# Substitutions in a nanobody designed against ribonuclease VapC

Target, bacterial ribonuclease VapC: MTAHPTQTGLLDTSTLIQLTRLDAATLPSHPSICTITLAELSVGPLVAGDEPTRAARQAHLQQAEADFDPIPFDAAAARAFGHMAASLRGSGRKPAARAYDALIAAVALAHDLPLYTANPKDFTGIDRLQVRPVLPADSQR

Starting nanobody, numbered sequentially along the chain: QLQLVESGGGLVQAGGSMRLSCAASRNFAFRIVGWHRQAPGKQRELVATIYVHNPEYADSVKGRFTISRDNTKNTVYLQMNSLKVEDTAVYYCAAEKGGSPELYWGQGTQVTVSS

Structure prediction before any mutation:
């Protein structure tokens, strides 16, 4: 596009799950996901309590696999994770509440990408991480 | 695997309106979808994009064209108003995977604006 630079960003799993229900103005213009998000989504169909839920979760996983080329959690991400974890421990700060969140943050750090999330408090205290909150579409203001 | 089909092109008088459709063979709600156009003797140029429901426009069409998306029909639309002779082109729909520079193209639909 002519007047605005491309804004690339890493979606966390919470953002991807809600994607079509979010205020699109709060999303990046060029989204990506990482393989940790695919790992997280892969659990959903296998643990669903009924067939409609399983089918919906399976369809969502398949759509994510078809419409994204995910960034792998590679050696660079693993090194970024180590630096982040050591920094948090040394400062007495708590890591992200979920293991998946910490791994996704590491990918974002390794690639110098903003992280788009519906749960920005889950990423507080992570040095150099750019956290961008996403908001529900057409919320009752 | 993803297939895109454009429709809605044709002949229209200057000042008129036309709506183009880009129908996908499956759900593509996560994809960045764009309309491009190629006038005779010109390079193909980006006209508008939409991610989810967030549109962006080339300067030459701002205020006249509107891109929108209906995920229940797996279709992206380009509403073209206040058409000018300069808008005459073949219009192509393209979809982009997240995290990939590759574009998947439709076959194109001709728009001819006569004065």
């Amino acid at each position: 596009m002519t007047a605005h630079p491309t804004q690339t960003g890493l979606l966390d799993t919470s953002t991807l799950i809600q994607l079509t229900r979010l205020d699109a103005a709060t999303l990046p213009s060029h989204p990506s996901i990482c393989t940790i998000t695919l790992a997280e989504l892969s659990v959903g169909p296998l643990v669903a309590g009924d067939e409609p839920t399983r089918a919906a979760r399976q369809a969502h996983l398949q759509q994510a696999e078809a419409d994204f080329d995910p960034i792998p959690f590679d050696a660079a991400a693993a090194r970024a994770f180590g630096h982040m974890a050591a920094s948090l421990r040394g400062s007495g700060r708590k890591p992200a509440a979920r293991a998946y969140d910490a791994l996704i943050a590491a990918v974002a750090l390794a690639h110098d990408l903003p992280l788009y999330t519906a749960n920005p408090k889950d990423f507080t205290g992570i040095d150099r991480l750019q956290v961008r909150p996403v908001l529900p579409a057409d919320s009752q203001r | 695997q993803l297939q895109l089909v454009e429709s809605g092109g044709g002949l229209v008088q200057a000042g008129g309106s036309m709506r183009l459709s880009c129908a996908a063979s499956r759900n593509f709600a996560f994809r960045i979808v764009g309309w491009h156009r190629q006038a005779p003797g010109k390079q193909r140029e980006l006209v508008a994009t939409i991610y989810v429901h967030n549109p962006e426009y080339a300067d030459s069409v701002k205020g006249r064209f509107t891109i929108s998306r209906d995920n229940t029909k797996n279709t992206v639309y380009l509403q073209m108003n206040s058409l000018k002779v300069e808008d005459t082109a073949v219009y192509y729909c393209a979809a982009e995977k997240g995290g990939s520079p590759e574009l998947y193209w439709g076959q194109g639909t001709q728009v001819t604006v006569s004065s």

All structures and binding outcomes described here are computed predictions rather than measurements.

1. Binder lysine 97, in CDR3, is changed to histidine. The lysine rests against target Asp67 and Phe68 and forms a salt bridge with Asp69. The His97 variant is predicted to bind worse, so the starting design remains the current lead. The variant cannot be placed reliably on the target, but a shorter, mostly neutral side chain probably suits this acidic stretch less well.

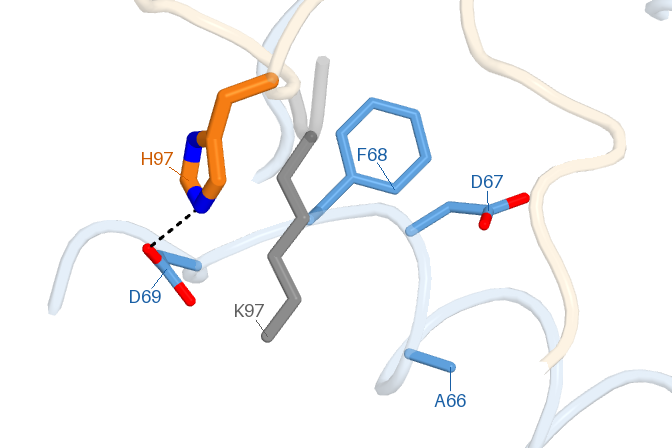
Lysine 97 (gray) to histidine (orange), with target Ala66, Asp67, Phe68 and Asp69 in blue. Only one of the repeated predictions is pictured each time, with dashes for its possible hydrogen bonds; some don't hold up in repeat predictions, and the text doesn't count them.

2. Binder tyrosine 51, a CDR2 residue touching target Leu27 and Pro31, becomes phenylalanine. With this substitution, the target is expected to find the binder a tighter partner, and the variant becomes the current lead. Phe51 keeps both contacts and adds target Leu19. Losing the hydroxyl likely helps the ring settle into this hydrophobic patch.

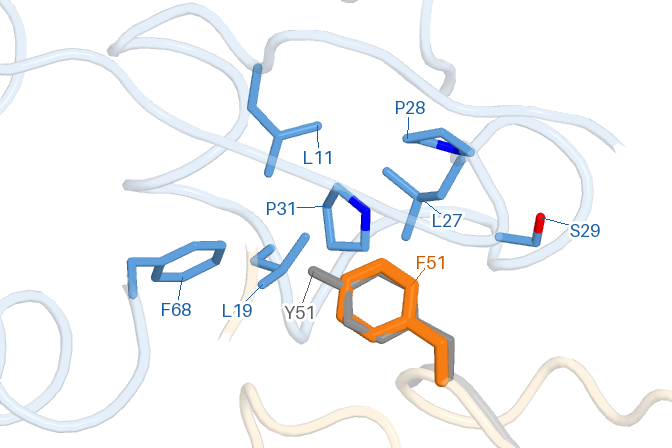
Tyrosine 51 to phenylalanine, beside target Leu19, Leu27 and Pro31.

3. Binder asparagine 54, which lies in CDR2 against target Ala24, is changed to lysine. Predicted binding improves greatly, and the substitution is kept. Lys54 hydrogen-bonds to the backbone of target Ala24 and Leu27 and lies along both, as well as Pro28 and Ser29. Its length probably brings the amine to loop carbonyls that asparagine cannot reach. Among other shifts, binder Phe30 gains a backbone hydrogen bond to target Asp67.

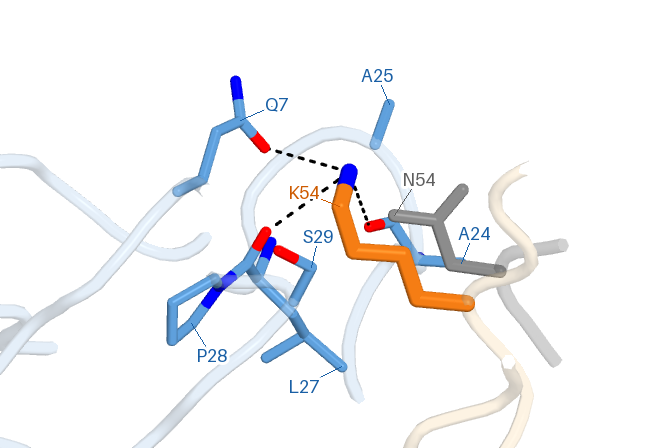
Asparagine 54 to lysine, with target Ala24, Leu27, Pro28 and Ser29.

4. Two binder substitutions are combined: tyrosine 57 to histidine in CDR2 and glycine 98 to aspartate in CDR3. Tyr57 has no persistent target contact, whereas Gly98 forms main-chain hydrogen bonds with target Asp67 and Asp69. The variant is predicted to bind far worse and is dropped. No dependable bound structure emerges. Repulsion between the new carboxylate and those aspartates is plausible, although the two substitutions are not separated.

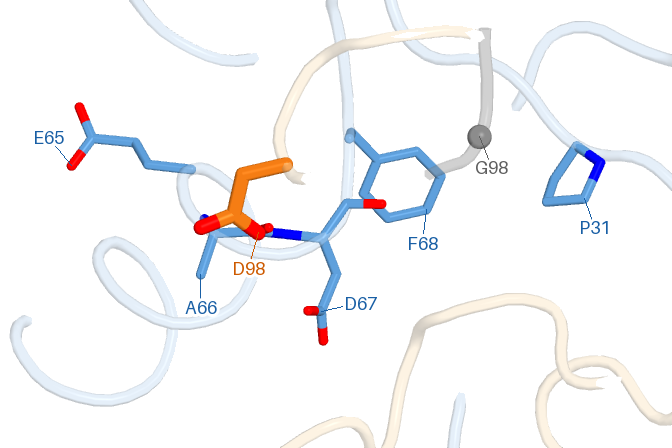
Glycine 98 to aspartate, overlaid on the earlier design's pose, near target Glu65, Asp67 and Phe68.

5. Binder arginine 31, in CDR1, becomes glycine. The arginine forms a salt bridge with target Asp67 and a hydrogen bond to the Ala66 backbone. Built this way, the binder is modelled as a tighter partner and becomes the current lead. Gly31 only grazes target Asp67, but binder Phe28 now contacts that residue, and binder Arg26 takes over the bond to Ala66. Removing a bulky side chain may let the rest of CDR1 fit more closely.

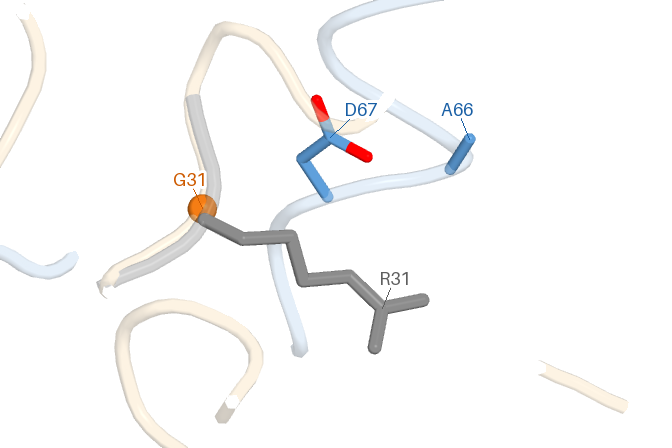
Arginine 31 to glycine, with target Ala66 and Asp67.

6. Binder alanine 29, in CDR1, is changed to serine. The alanine touches target Gln63, and its backbone hydrogen-bonds to Asp67. Predicted binding holds about level, and the current lead is unchanged. Ser29 keeps the backbone bond but loses the Gln63 contact, while binder Asn27 gains packing there. These small changes may offset each other.

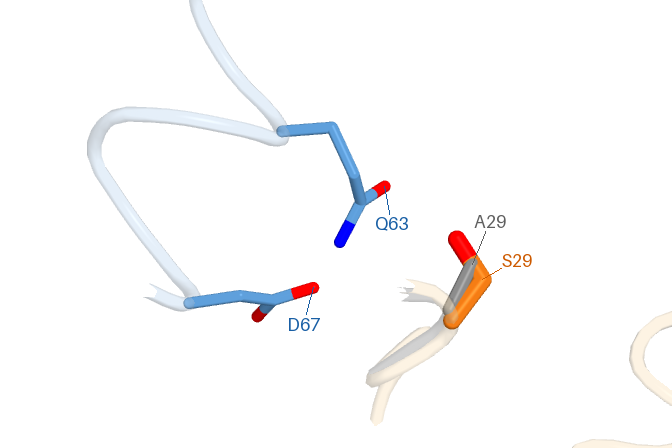
Alanine 29 to serine, with target Gln63 and Asp67.

7. Binder arginine 26 (CDR1) is changed to histidine, and lysine 97 to valine. Arg26 pairs with the charge of target Asp67 and bonds to the Ala66 backbone, while Lys97 rests on target Asp67 and Phe68. The variant is computed to bind far worse and is set aside. His26 makes no lasting contact, although Val97 touches target Asp67, Phe68 and Asp69. Removing two positive charges beside these aspartates is a likely cause, with neither substitution's share established.

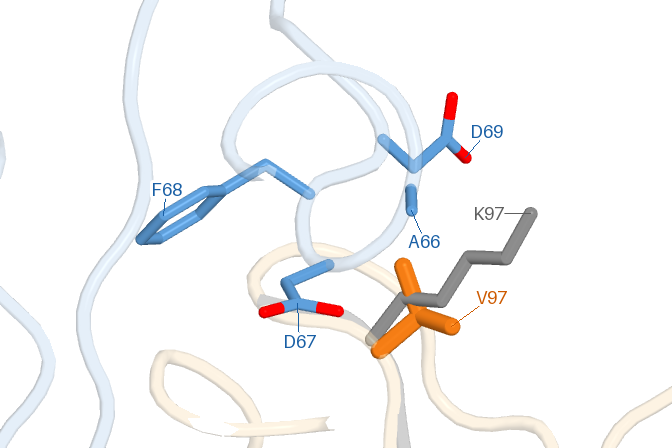
Lysine 97 to valine, beside target Asp67, Phe68 and Asp69.

8. In binder CDR1, phenylalanine 30 becomes tyrosine and valine 33 becomes isoleucine. Phe30 sits among target Leu16, Leu19, His60, Gln63, Asp67 and Phe68, while Val33 makes no consistent contact. The target is expected to find this variant an essentially unchanged partner, and neither substitution is kept. Tyr30 preserves the packing and adds a hydrogen bond to target His60, and Ile33 stays off the interface. The new bond may only repay the cost of taking the hydroxyl out of water.

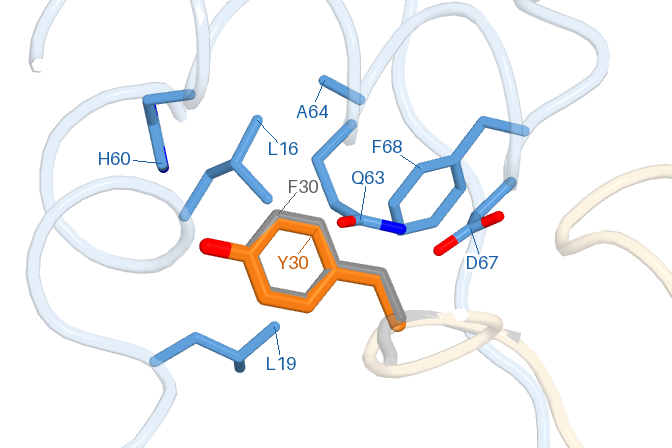
Phenylalanine 30 to tyrosine, among target Leu16, Leu19, His60 and Phe68.

9. Binder phenylalanine 51 is changed to tryptophan, and glycine 98 to proline. In the current lead, Phe51 touches target Leu19 and Pro31, and Gly98 bonds to the backbone of target Asp67 and Asp69. Predicted binding improves, and both substitutions are carried forward. Trp51 extends its contacts to target Leu11, Leu27 and Pro28. Pro98 meets target Pro31 and Phe68 and keeps the Asp69 bond, though the Asp67 bond is lost, as is one between binder Gly99 and target Pro31. Broader hydrophobic burial probably outweighs these losses, but neither substitution can be credited alone.

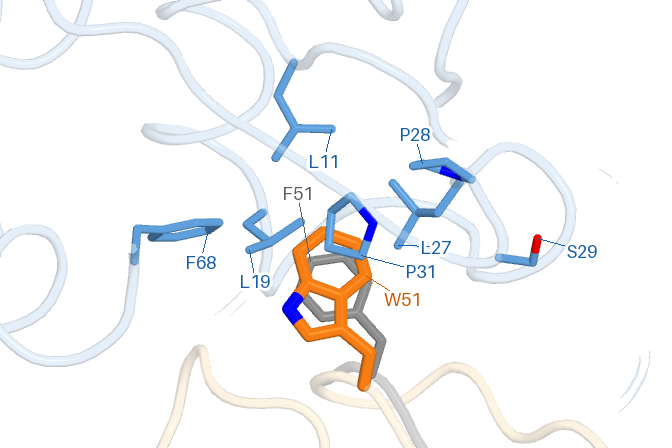
Phenylalanine 51 to tryptophan, with target Leu11, Leu19, Leu27, Pro28 and Pro31.

10. Binder glutamate 96, in CDR3, becomes histidine. The glutamate hydrogen-bonds to target His30 and the Met1 backbone. The His96 variant is predicted to bind about as well and is not adopted. The histidine has no stable partner, and binder Ile32 loses contact with target Met1 and His30. These interactions apparently contribute little, perhaps because the target's N-terminus is mobile.

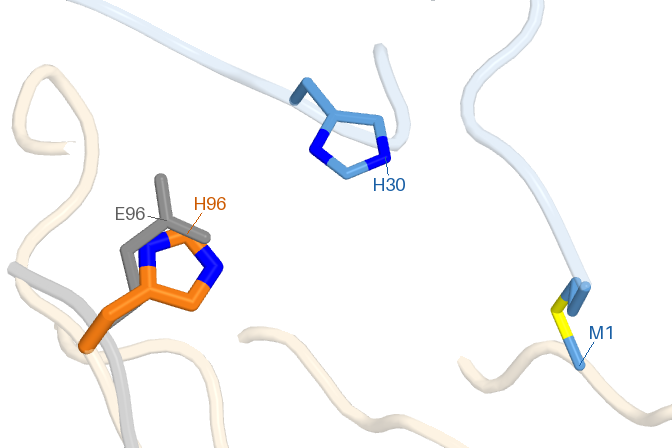
Glutamate 96 to histidine, with target Met1 and His30.

11. Binder arginine 26 is changed to glycine, and neighbouring asparagine 27 to tyrosine. The arginine engages target Ala66 and Asp67, and the asparagine hydrogen-bonds to target Gln63. With both substitutions, the binder is modelled as a looser partner, so the current lead stands. Gly26 no longer engages the target, and Tyr27 leans on target Gln63 without the hydrogen bond. The added packing probably fails to replace the lost polar interactions.

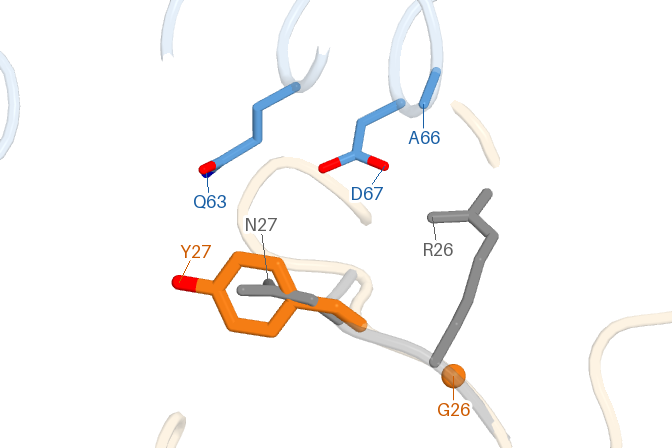
Asparagine 27 to tyrosine and arginine 26 to glycine, with target Gln63, Ala66 and Asp67.

12. Binder arginine 26 becomes isoleucine, and glutamate 56 (CDR2) becomes glutamine. Arg26 bonds to target Ala66 and Asp67, and Glu56 to target Thr2. Predicted binding worsens, and the variant is dropped. Ile26 finds no regular contact, and Gln56 merely brushes target Ser29. Each variant lacking Arg26 fares worse, which suggests that its salt bridge matters, although each also carries a second substitution.

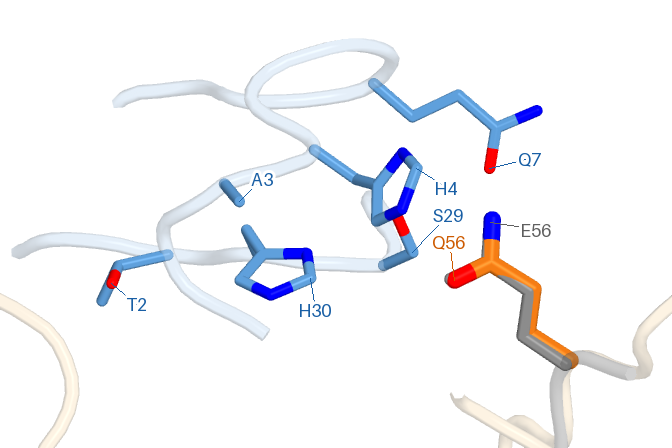
Glutamate 56 to glutamine, near target Thr2, Ser29 and His30.

13. Binder phenylalanine 30 is changed to serine. Its ring lies among target Leu16, Leu19, His60, Gln63, Ala64, Asp67 and Phe68. The Ser30 variant is predicted to bind far worse and is discarded. Its position on the target is too uncertain to assign contacts, but a small polar side chain would likely leave this largely hydrophobic pocket unfilled.

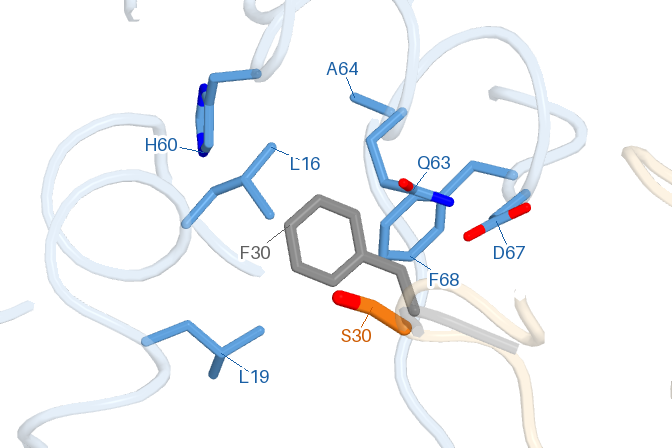
Phenylalanine 30 to serine, overlaid on the earlier design's pose, with target Leu16, Leu19, His60 and Phe68.

14. Binder alanine 29 becomes valine, and tryptophan 51 becomes methionine. Ala29 contacts target Gln63 and Asp67, while Trp51 spans target Leu11, Leu19, Leu27, Pro28 and Pro31. The target is expected to find this variant a looser partner, and the current lead is retained. Val29 keeps the alanine's contacts, but Met51 reaches only target Leu27 and Pro31. Reduced coverage of the patch is the likelier cause, though an effect of valine is not excluded.

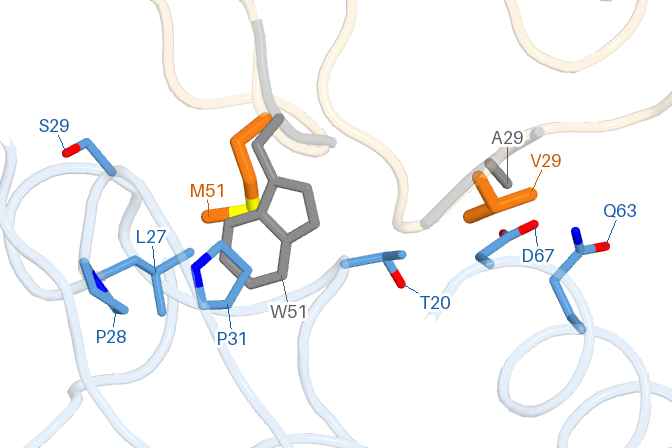
Tryptophan 51 to methionine and alanine 29 to valine, with target Leu27, Pro31, Gln63 and Asp67.

15. Binder lysine 97, which now lies against target Asp67 and bonds to the Ala66 backbone, is changed to glycine. Predicted binding worsens sharply, and the substitution is not kept. Gly97 scarcely reaches target Asp67, and binder Arg26, Phe30 and Ile32 also lose interactions. Losing the long, charged side chain, along with added loop flexibility, may unsettle the wider interface.

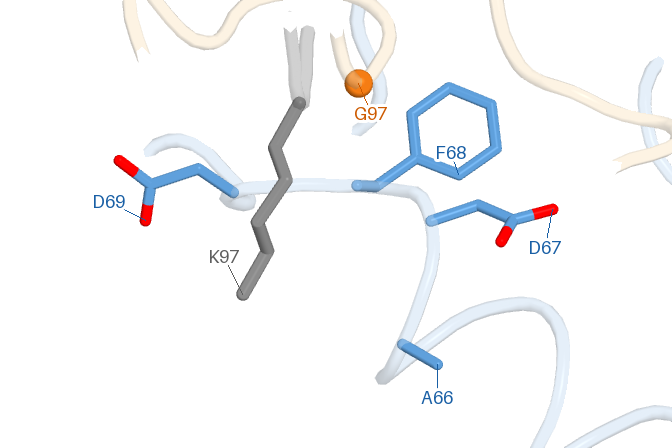
Lysine 97 to glycine, with target Ala66, Asp67, Phe68 and Asp69.

The best design overall is variant 9, which is predicted to bind far better than the start. It carries arginine 31 to glycine, tyrosine 51 to tryptophan, asparagine 54 to lysine and glycine 98 to proline.

Final sequence: QLQLVESGGGLVQAGGSMRLSCAASRNFAFGIVGWHRQAPGKQRELVATIWVHKPEYADSVKGRFTISRDNTKNTVYLQMNSLKVEDTAVYYCAAEKPGSPELYWGQGTQVTVSS

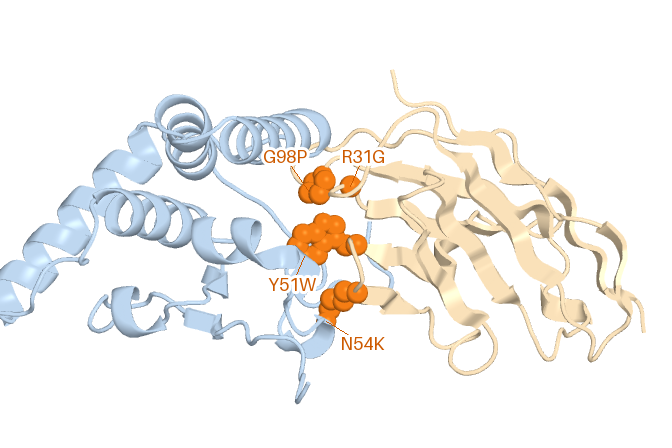
The final complex, with the target in pale blue, the binder in pale orange and side chains that differ from the start as orange spheres.

The predictions favor a binder with two aromatic anchors. Phenylalanine or tyrosine at position 30 fills the pocket around target Leu16, Leu19 and Phe68, and a large hydrophobic ring at position 51 covers target Leu19, Leu27 and Pro31. They also favor lysine at 54 to reach the backbone of target Ala24 and Leu27, and long positive side chains at 97 and probably 26, beside target Asp67. Charge alone is not enough there, since glycine is preferred to arginine at 31. Proline suits position 98, at least alongside Trp51.

The predictions disfavor a small polar residue at binder position 30 and shorter, uncharged residues at 97. On the evidence of paired substitutions, they also disfavor replacing Arg26 or placing methionine at 51 or aspartate at 98. The substitutions to serine at 29 and histidine at 96 make little predicted difference.